# Side-chain swaps in a minibinder against an addiction module antitoxin

The starting design is a 92-residue minibinder that rests its second and fourth helices against a mostly helical face of its target, an addiction module antitoxin from Pseudomonadota. All structures and binding outcomes here are computer predictions, not measurements.

Target sequence: MKLAWTRLALNDRQAIRSYIAQDNPIATLALDELFTEKASRLADHPGLGRPGRVSGTRELVVHQHYLMIYDLVNDQVRILRVLHTARQWPSAD

Starting design: MSLKEALKNLRRAAKEFLEQDAKDPKNSGEKLVNLAHALADVISSAKKEAFEYAMDLVDELAEKAPRKRRMLERLKSAMREHFERKKAEAAQ

In silico complex, binder last:
């Protein structure tokens, strides 16, 4: 399937990079590369994740603390969000 | 964490990265993240000898995992930046 990143998902990646780079620029580079790798794997294997907490979405644990939220629309895997696993999503409003 | 423990963890993470890269190089990203954290722990000691050891180890990994050479070179640049910051913090 084709891979697409929403603006929100790209913003999430940038926020994670900025947060981690304060204390660990080495891990920042490696983690961001892992997000790219896992998204490519979802394009090849869209069923790797589990059904998401929001109807119509799916979730893949990327590393012990991060989730990729995605859906499958018109032969595309769309990465909707990249979130810390402790973070509430969807937001309470 | 002691430097001795951090070095032990680094050697383990490097071994696991190489094993995964040899087995399935397109799926070694989690081991790369683990390696990156172990490198950072060693460099946080702010000791020059530990930094040099970590840099030499990454050079060895780049030779043994050439598909990851570009990424490992980027890690070395981040390692130097991190070391300089930790040296400055330790001097206070």
């Amino acid at each position: 399937m084709k891979l697409a990143w929403t603006r929100l998902a790209l913003n999430d990646r940038q926020a994670i990079r900025s947060y981690i780079a304060q204390d660990n620029p080495i891990a920042t580079l490696a983690l961001d590369e892992l997000f790219t790798e896992k998204a490519s794997r979802l394009a090849d294997h869209p069923g790797l994740g589990r059904p998401g907490r929001v109807s119509g979405t799916r979730e893949l644990v990327v590393h012990q603390h991060y989730l990729m939220i995605y859906d499958l629309v018109n032969d595309q895997v769309r990465i909707l969000r990249v979130l810390h696993t402790a973070r509430q999503w969807p937001s309470a409003d | 964490m002691s430097l001795k423990e951090a070095l032990k963890n680094l050697r383990r993470a490097a071994k696991e990265f190489l094993e995964q890269d040899a087995k399935d190089p397109k799926n070694s990203g989690e081991k790369l993240v683990n390696l990156a954290h172990a490198l950072a722990d060693v460099i946080s000691s702010a000791k020059k000898e530990a930094f040099e050891y970590a840099m030499d180890l990454v050079d060895e990994l780049a030779e043994k995992a050439p598909r990851k050479r570009r990424m490992l070179e980027r890690l070395k640049s981040a390692m130097r930046e991190h070391f300089e910051r930790k040296k400055a913090e330790a001097a206070q």

The binder's A36, A78, M79 and H82 gather around target I26, while its M71, R74 and L75 cover target L29. Binder V33 lies against target A30, L34 and H63, and the start of helix 2 meets the target's charged E37 and K38. Each mutant is made from, and compared with, the working design, meaning the best one so far.

## G29Q

What's the effect of G29Q on binding to the target?

Prediction: Strongly negative. The backbone of binder G29 hydrogen-bonds to target E37, whereas the mutant has no reliable placement on the target. Such a close approach probably leaves too little room for glutamine.

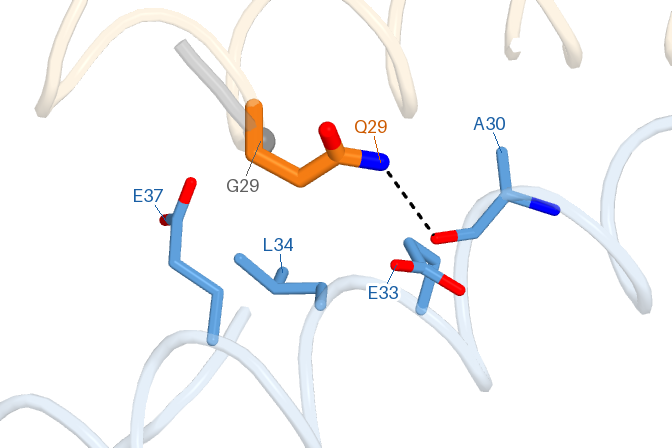
G29Q beside target A30, E33, L34 and E37, with the old side chain gray, the new one orange and target residues blue. The close-ups each come from a single predicted structure, whose polar contacts are dashed; the text follows the consensus of the predictions, so the two can differ.

## E30L+L39Y+A40S+M79V

Does E30L+L39Y+A40S+M79V favour binding or disfavour it?

Prediction: Disfavours it. Leucine at binder position 30 still touches target L34 but cannot keep the salt bridge to target K38. The new Y39 and V79 lean on target I26, and S40 hydrogen-bonds to target N24. Elsewhere, binder R74 pairs with target E33, and binder V33 leaves target H63. No single swap can be blamed.

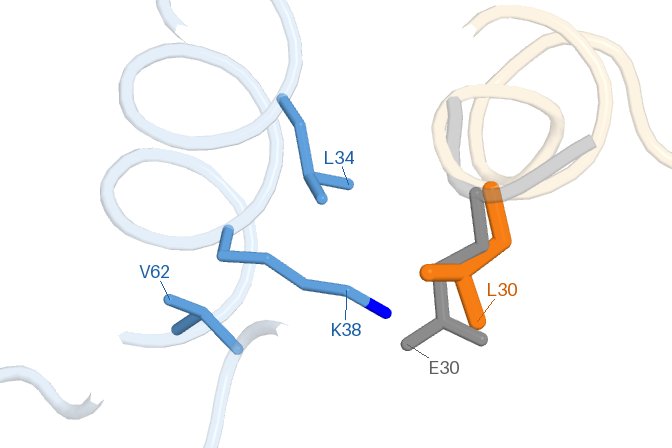
E30L with target L34, K38 and V62.

## A78W

Is binding to the target preserved in the A78W mutant?

Prediction: No, it's greatly reduced. Binder A78, on helix 4, fits its methyl group against target P25 and I26. No convincing complex emerges with tryptophan, whose large rings may hold the surfaces apart.

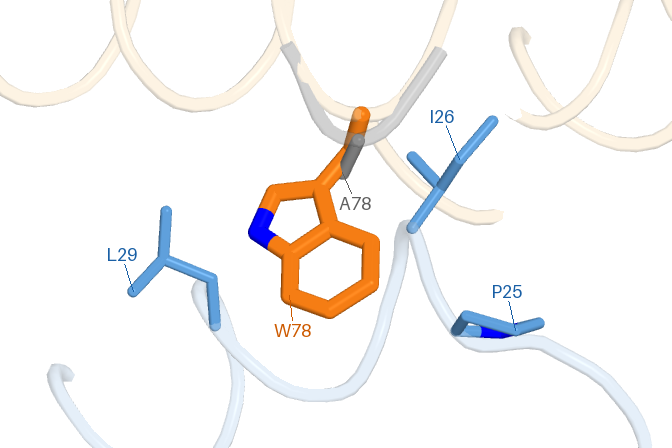
A78W with target P25, I26 and L29.

## L39V

Which binds the target more tightly, the L39V mutant or the working design?

Prediction: Neither; they look equivalent. Leucine and valine both only graze target I26 from helix 2, so shortening the side chain seems to cost little. L39 stays.

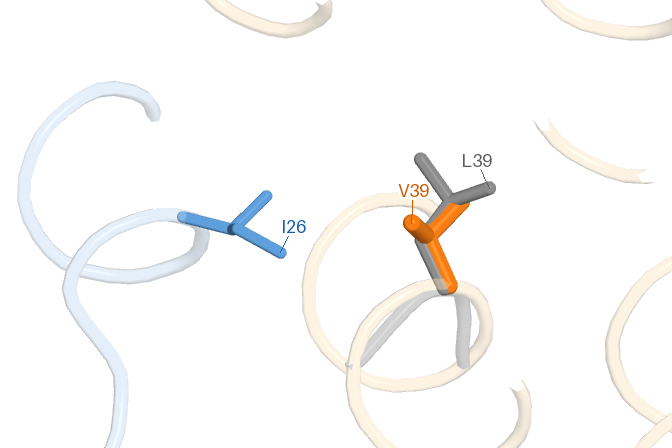
L39V with target I26.

## N27S

What's the effect of N27S on binding?

Prediction: Neutral. Either polar side chain in this binder loop just brushes target E37 and R41. Binder L32 loses contact with target A30 at no evident cost, and the swap is not adopted.

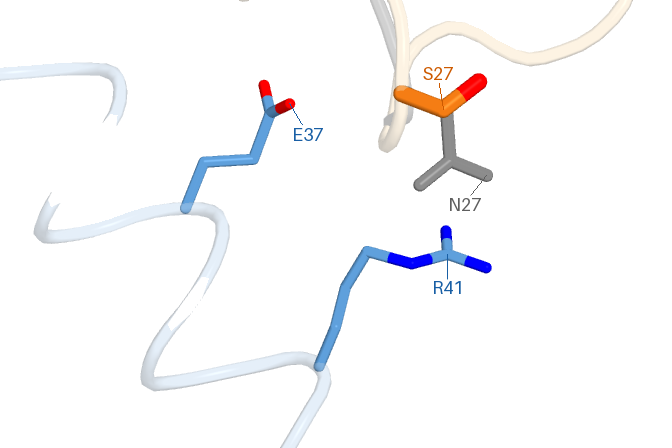
N27S with target E37 and R41.

## A90K

Does A90K favour binding or disfavour it?

Prediction: Neither, it seems. At the far end of binder helix 4, neither alanine nor lysine makes lasting contact with the target, which likely explains why the added charge goes unnoticed. A90 stays.

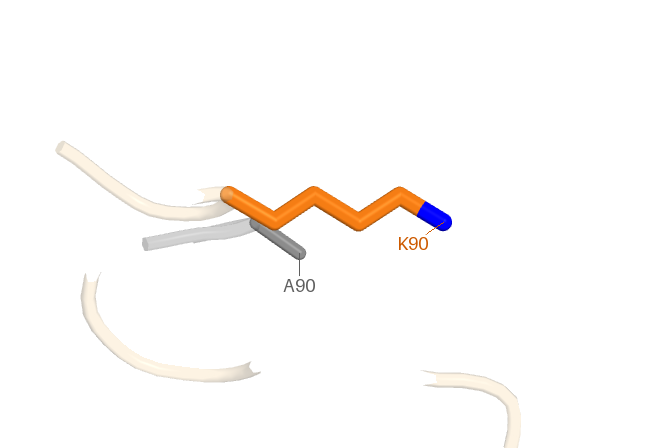
A90K, with no target residue near enough to draw.

## E30R+A36M+L39V+A78L

Is binding preserved with E30R+A36M+L39V+A78L?

Prediction: No, it's sharply reduced. The mutant cannot be placed with confidence. Arginine reverses the charge that paired with target K38, while methionine and leucine enlarge the alanines beside target I26. Repulsion and crowding are both plausible; L39V, neutral alone, is a less likely cause.

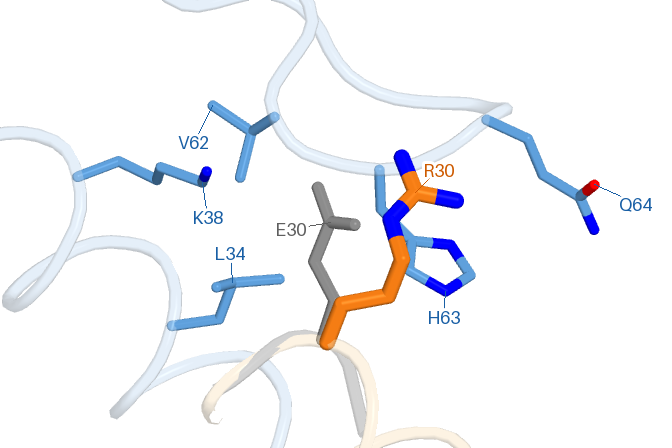
E30R, with the mutant laid onto the earlier design's pose, near target L34, K38, V62, H63 and Q64.

## S28N+E30M+M79T+H82K

Compare S28N+E30M+M79T+H82K with the working design: which binds more tightly?

Prediction: The working design, by far. The mutant yields no dependable bound arrangement. It replaces binder S28 near target E37, removes the acid facing target K38, and puts threonine and lysine where binder M79 and H82 covered the target's P25–I26 patch. Those polar replacements may suit a nonpolar patch poorly, but the effects cannot be separated.

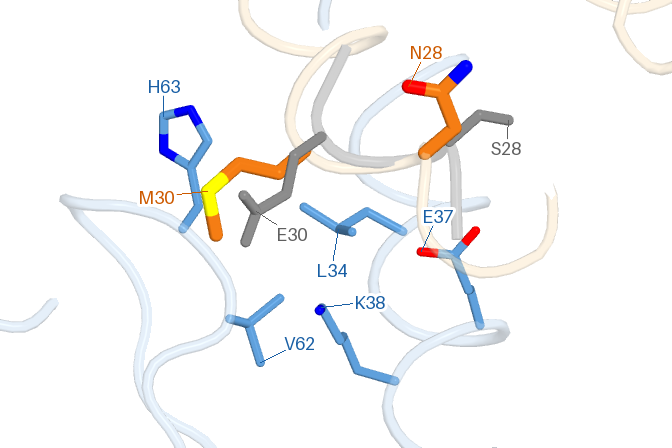
E30M and S28N with target L34, E37, K38, V62 and H63.

## A36I

What effect does A36I have on binding?

Prediction: Strongly negative. Binder A36 sits directly against target I26, and with isoleucine the binding geometry becomes uncertain. A branched side chain probably cannot fit between helix 2 and the target.

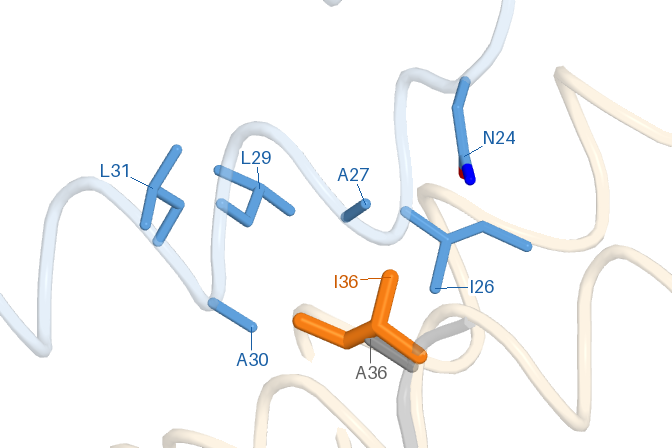
A36I, with the mutant laid onto the earlier design's pose, among target N24, I26, A27, L29, A30 and L31.

## A40G

Does A40G favour or disfavour binding?

Prediction: Favours it. Alanine and glycine alike only skim target N24 and I26. The binder even loses hydrogen bonds from G29 to target E37 and from R85 to the backbone of target Q22, along with L32's contact with target A30. The contacts don't explain the gain. A40G joins the working design.

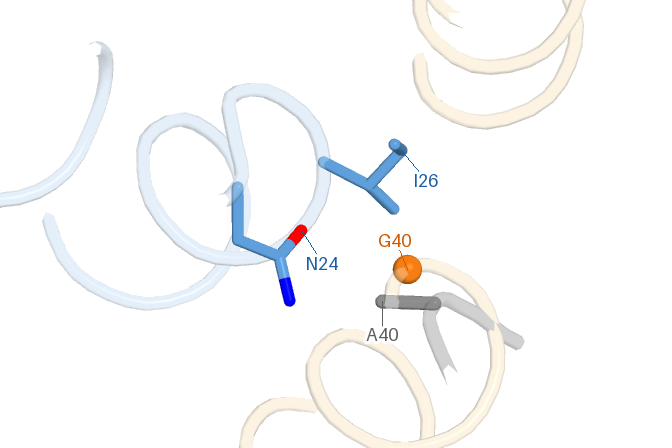
A40G with target N24 and I26.

## E30P

Is binding preserved in the E30P mutant?

Prediction: Preserved and improved. In the current working design, binder E30 touches target L34 and H63 without its earlier salt bridge. Proline keeps the L34 contact. Its ring is nonpolar, and its rigid backbone suits a helix's first turn, so it may steady the start of helix 2. E30P is carried forward.

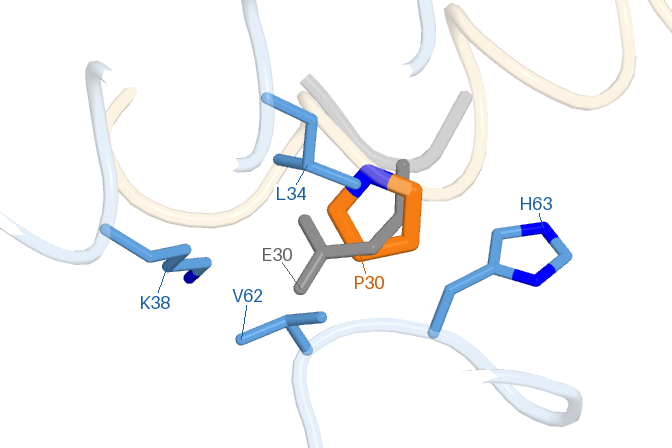
E30P with target L34, K38, V62 and H63.

## N27D

Which binds more tightly, the N27D mutant or the working design?

Prediction: Neither; they look about equal. Binder N27 now hydrogen-bonds to target K38 and R41, whereas aspartate only just reaches K38. Charge attraction may offset the lost bonds. The working design is unchanged.

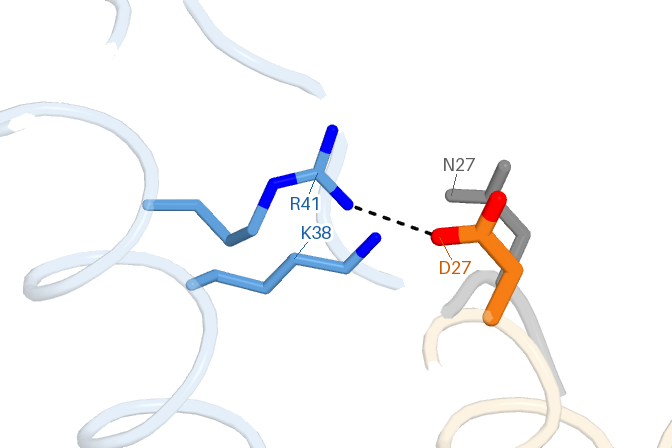
N27D with target K38 and R41.

## K26S

What's the effect of K26S on binding?

Prediction: Neutral. Binder K26 makes only glancing contact with target E37 and R41, and serine makes nothing steady, suggesting that this loop side chain contributes little. Binder N27 also loses its hydrogen bond to target R41. The mutant is set aside.

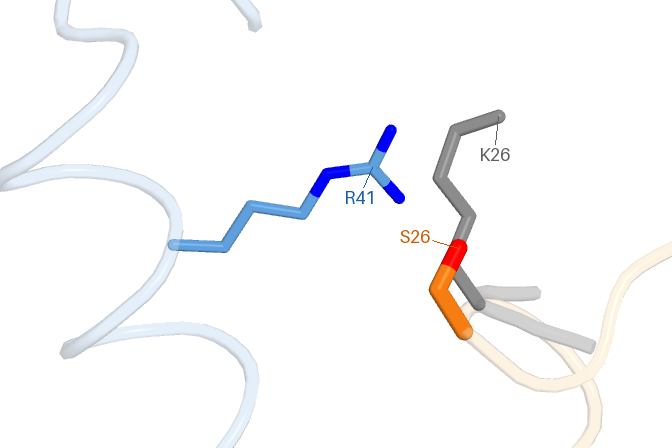
K26S with target R41.

## K26S+N27D+G29A+H37E

Does K26S+N27D+G29A+H37E favour binding or disfavour it?

Prediction: Favours it. Binder S26 remains peripheral, but D27 forms salt bridges with target K38 and R41, despite the like charge of target E37 nearby. Where glycine made only light contact, binder A29 nestles against target E33, L34 and E37, with a backbone hydrogen bond to the last. H37E gives up a backbone hydrogen bond to target N24 and close contact with target A27.

Around them, binder P30 reaches target K38 and binder L32 meets target A30 and E33, while binder M71 and R74 lose contacts. Since K26S and N27D are each neutral alone, the gain may come from G29A, H37E or the combination. All four swaps are kept.

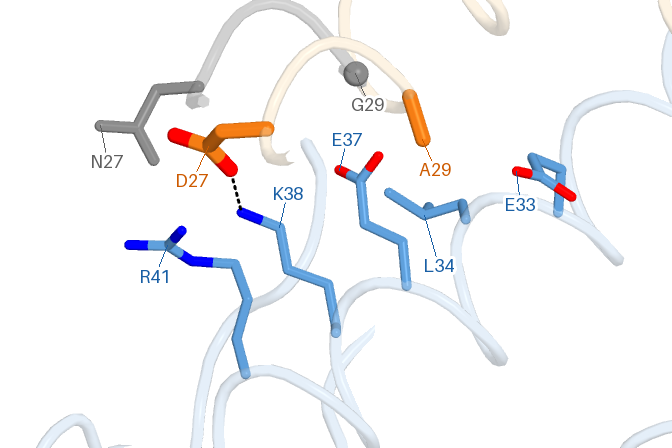
N27D and G29A with target E33, L34, E37, K38 and R41.

## S28K

Is binding preserved with S28K?

Prediction: No, it's much reduced. Binder S28 makes a backbone hydrogen bond to target E37; lysine merely lies against that residue, despite its opposite charge. Binder D27 loses its salt bridge to target K38 and binder A29 leaves target E33, although binder R74 gains a salt bridge there. Serine may be needed to cap and position helix 2, and it stays.

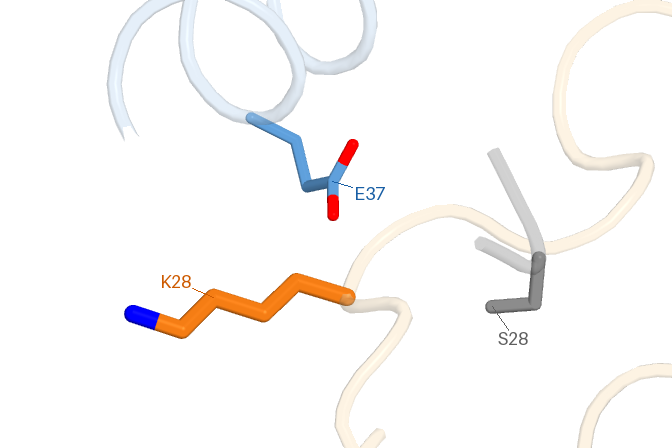
S28K, with the old binder laid onto the new pose, beside target E37.

## L32M

Compare L32M with the working design: which binds more tightly?

Prediction: The working design does. Binder L32 presses against target A30 and E33, while methionine scarcely reaches A30. Binder D27 and A29 also lose some packing, and regained contacts with target N24 and L29 apparently fail to compensate. Branched leucine probably fills this space better than flexible methionine, and it is retained.

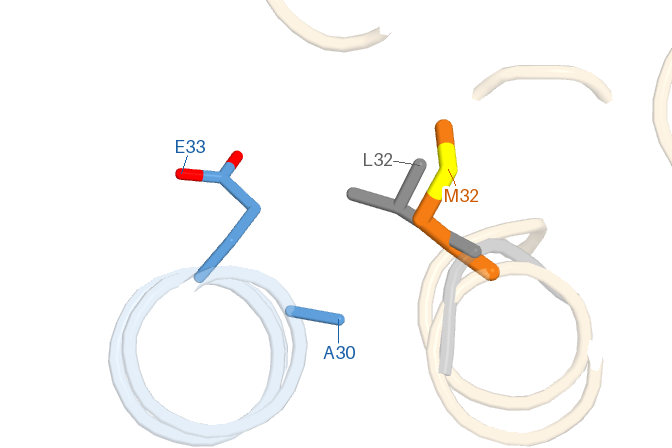
L32M with target A30 and E33.

## What does this target want from a binder?

The best design overall carries K26S+N27D+G29A+E30P+H37E+A40G. It is predicted to bind far better than the starting design, through a confidently modelled interface.

Final design: MSLKEALKNLRRAAKEFLEQDAKDPSDSAPKLVNLAEALGDVISSAKKEAFEYAMDLVDELAEKAPRKRRMLERLKSAMREHFERKKAEAAQ

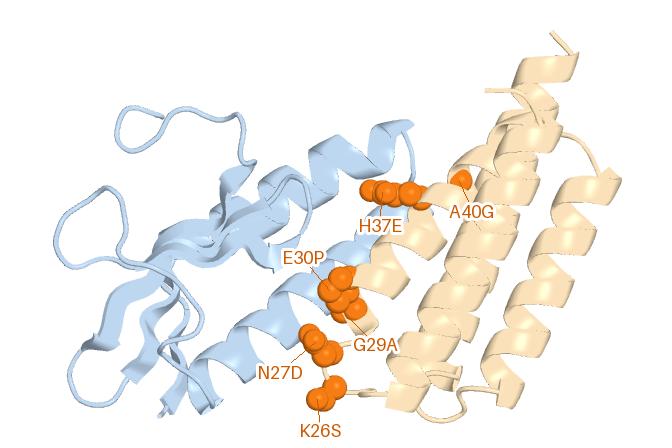
The whole final complex, with the target pale blue, the binder pale orange and side chains that differ from the start as orange spheres.

The predictions favour close, largely nonpolar cover for target P25, I26 and L29, supplied by binder A36, L39, R74, L75, A78, M79 and H82. Binder L32 and V33 extend that cover over target A30, and binder N34 hydrogen-bonds to target H63. Nearby, binder position 40 does better with glycine than alanine, and position 39 accepts leucine or valine.

Facing target E37, K38 and R41, the favoured binder arrangement is compact: aspartate at 27, as part of a combination, serine at 28 and alanine at 29 making backbone hydrogen bonds, and proline at 30. The predictions argue against bulky side chains at binder positions 29, 36 and 78, lysine at 28 and methionine at 32.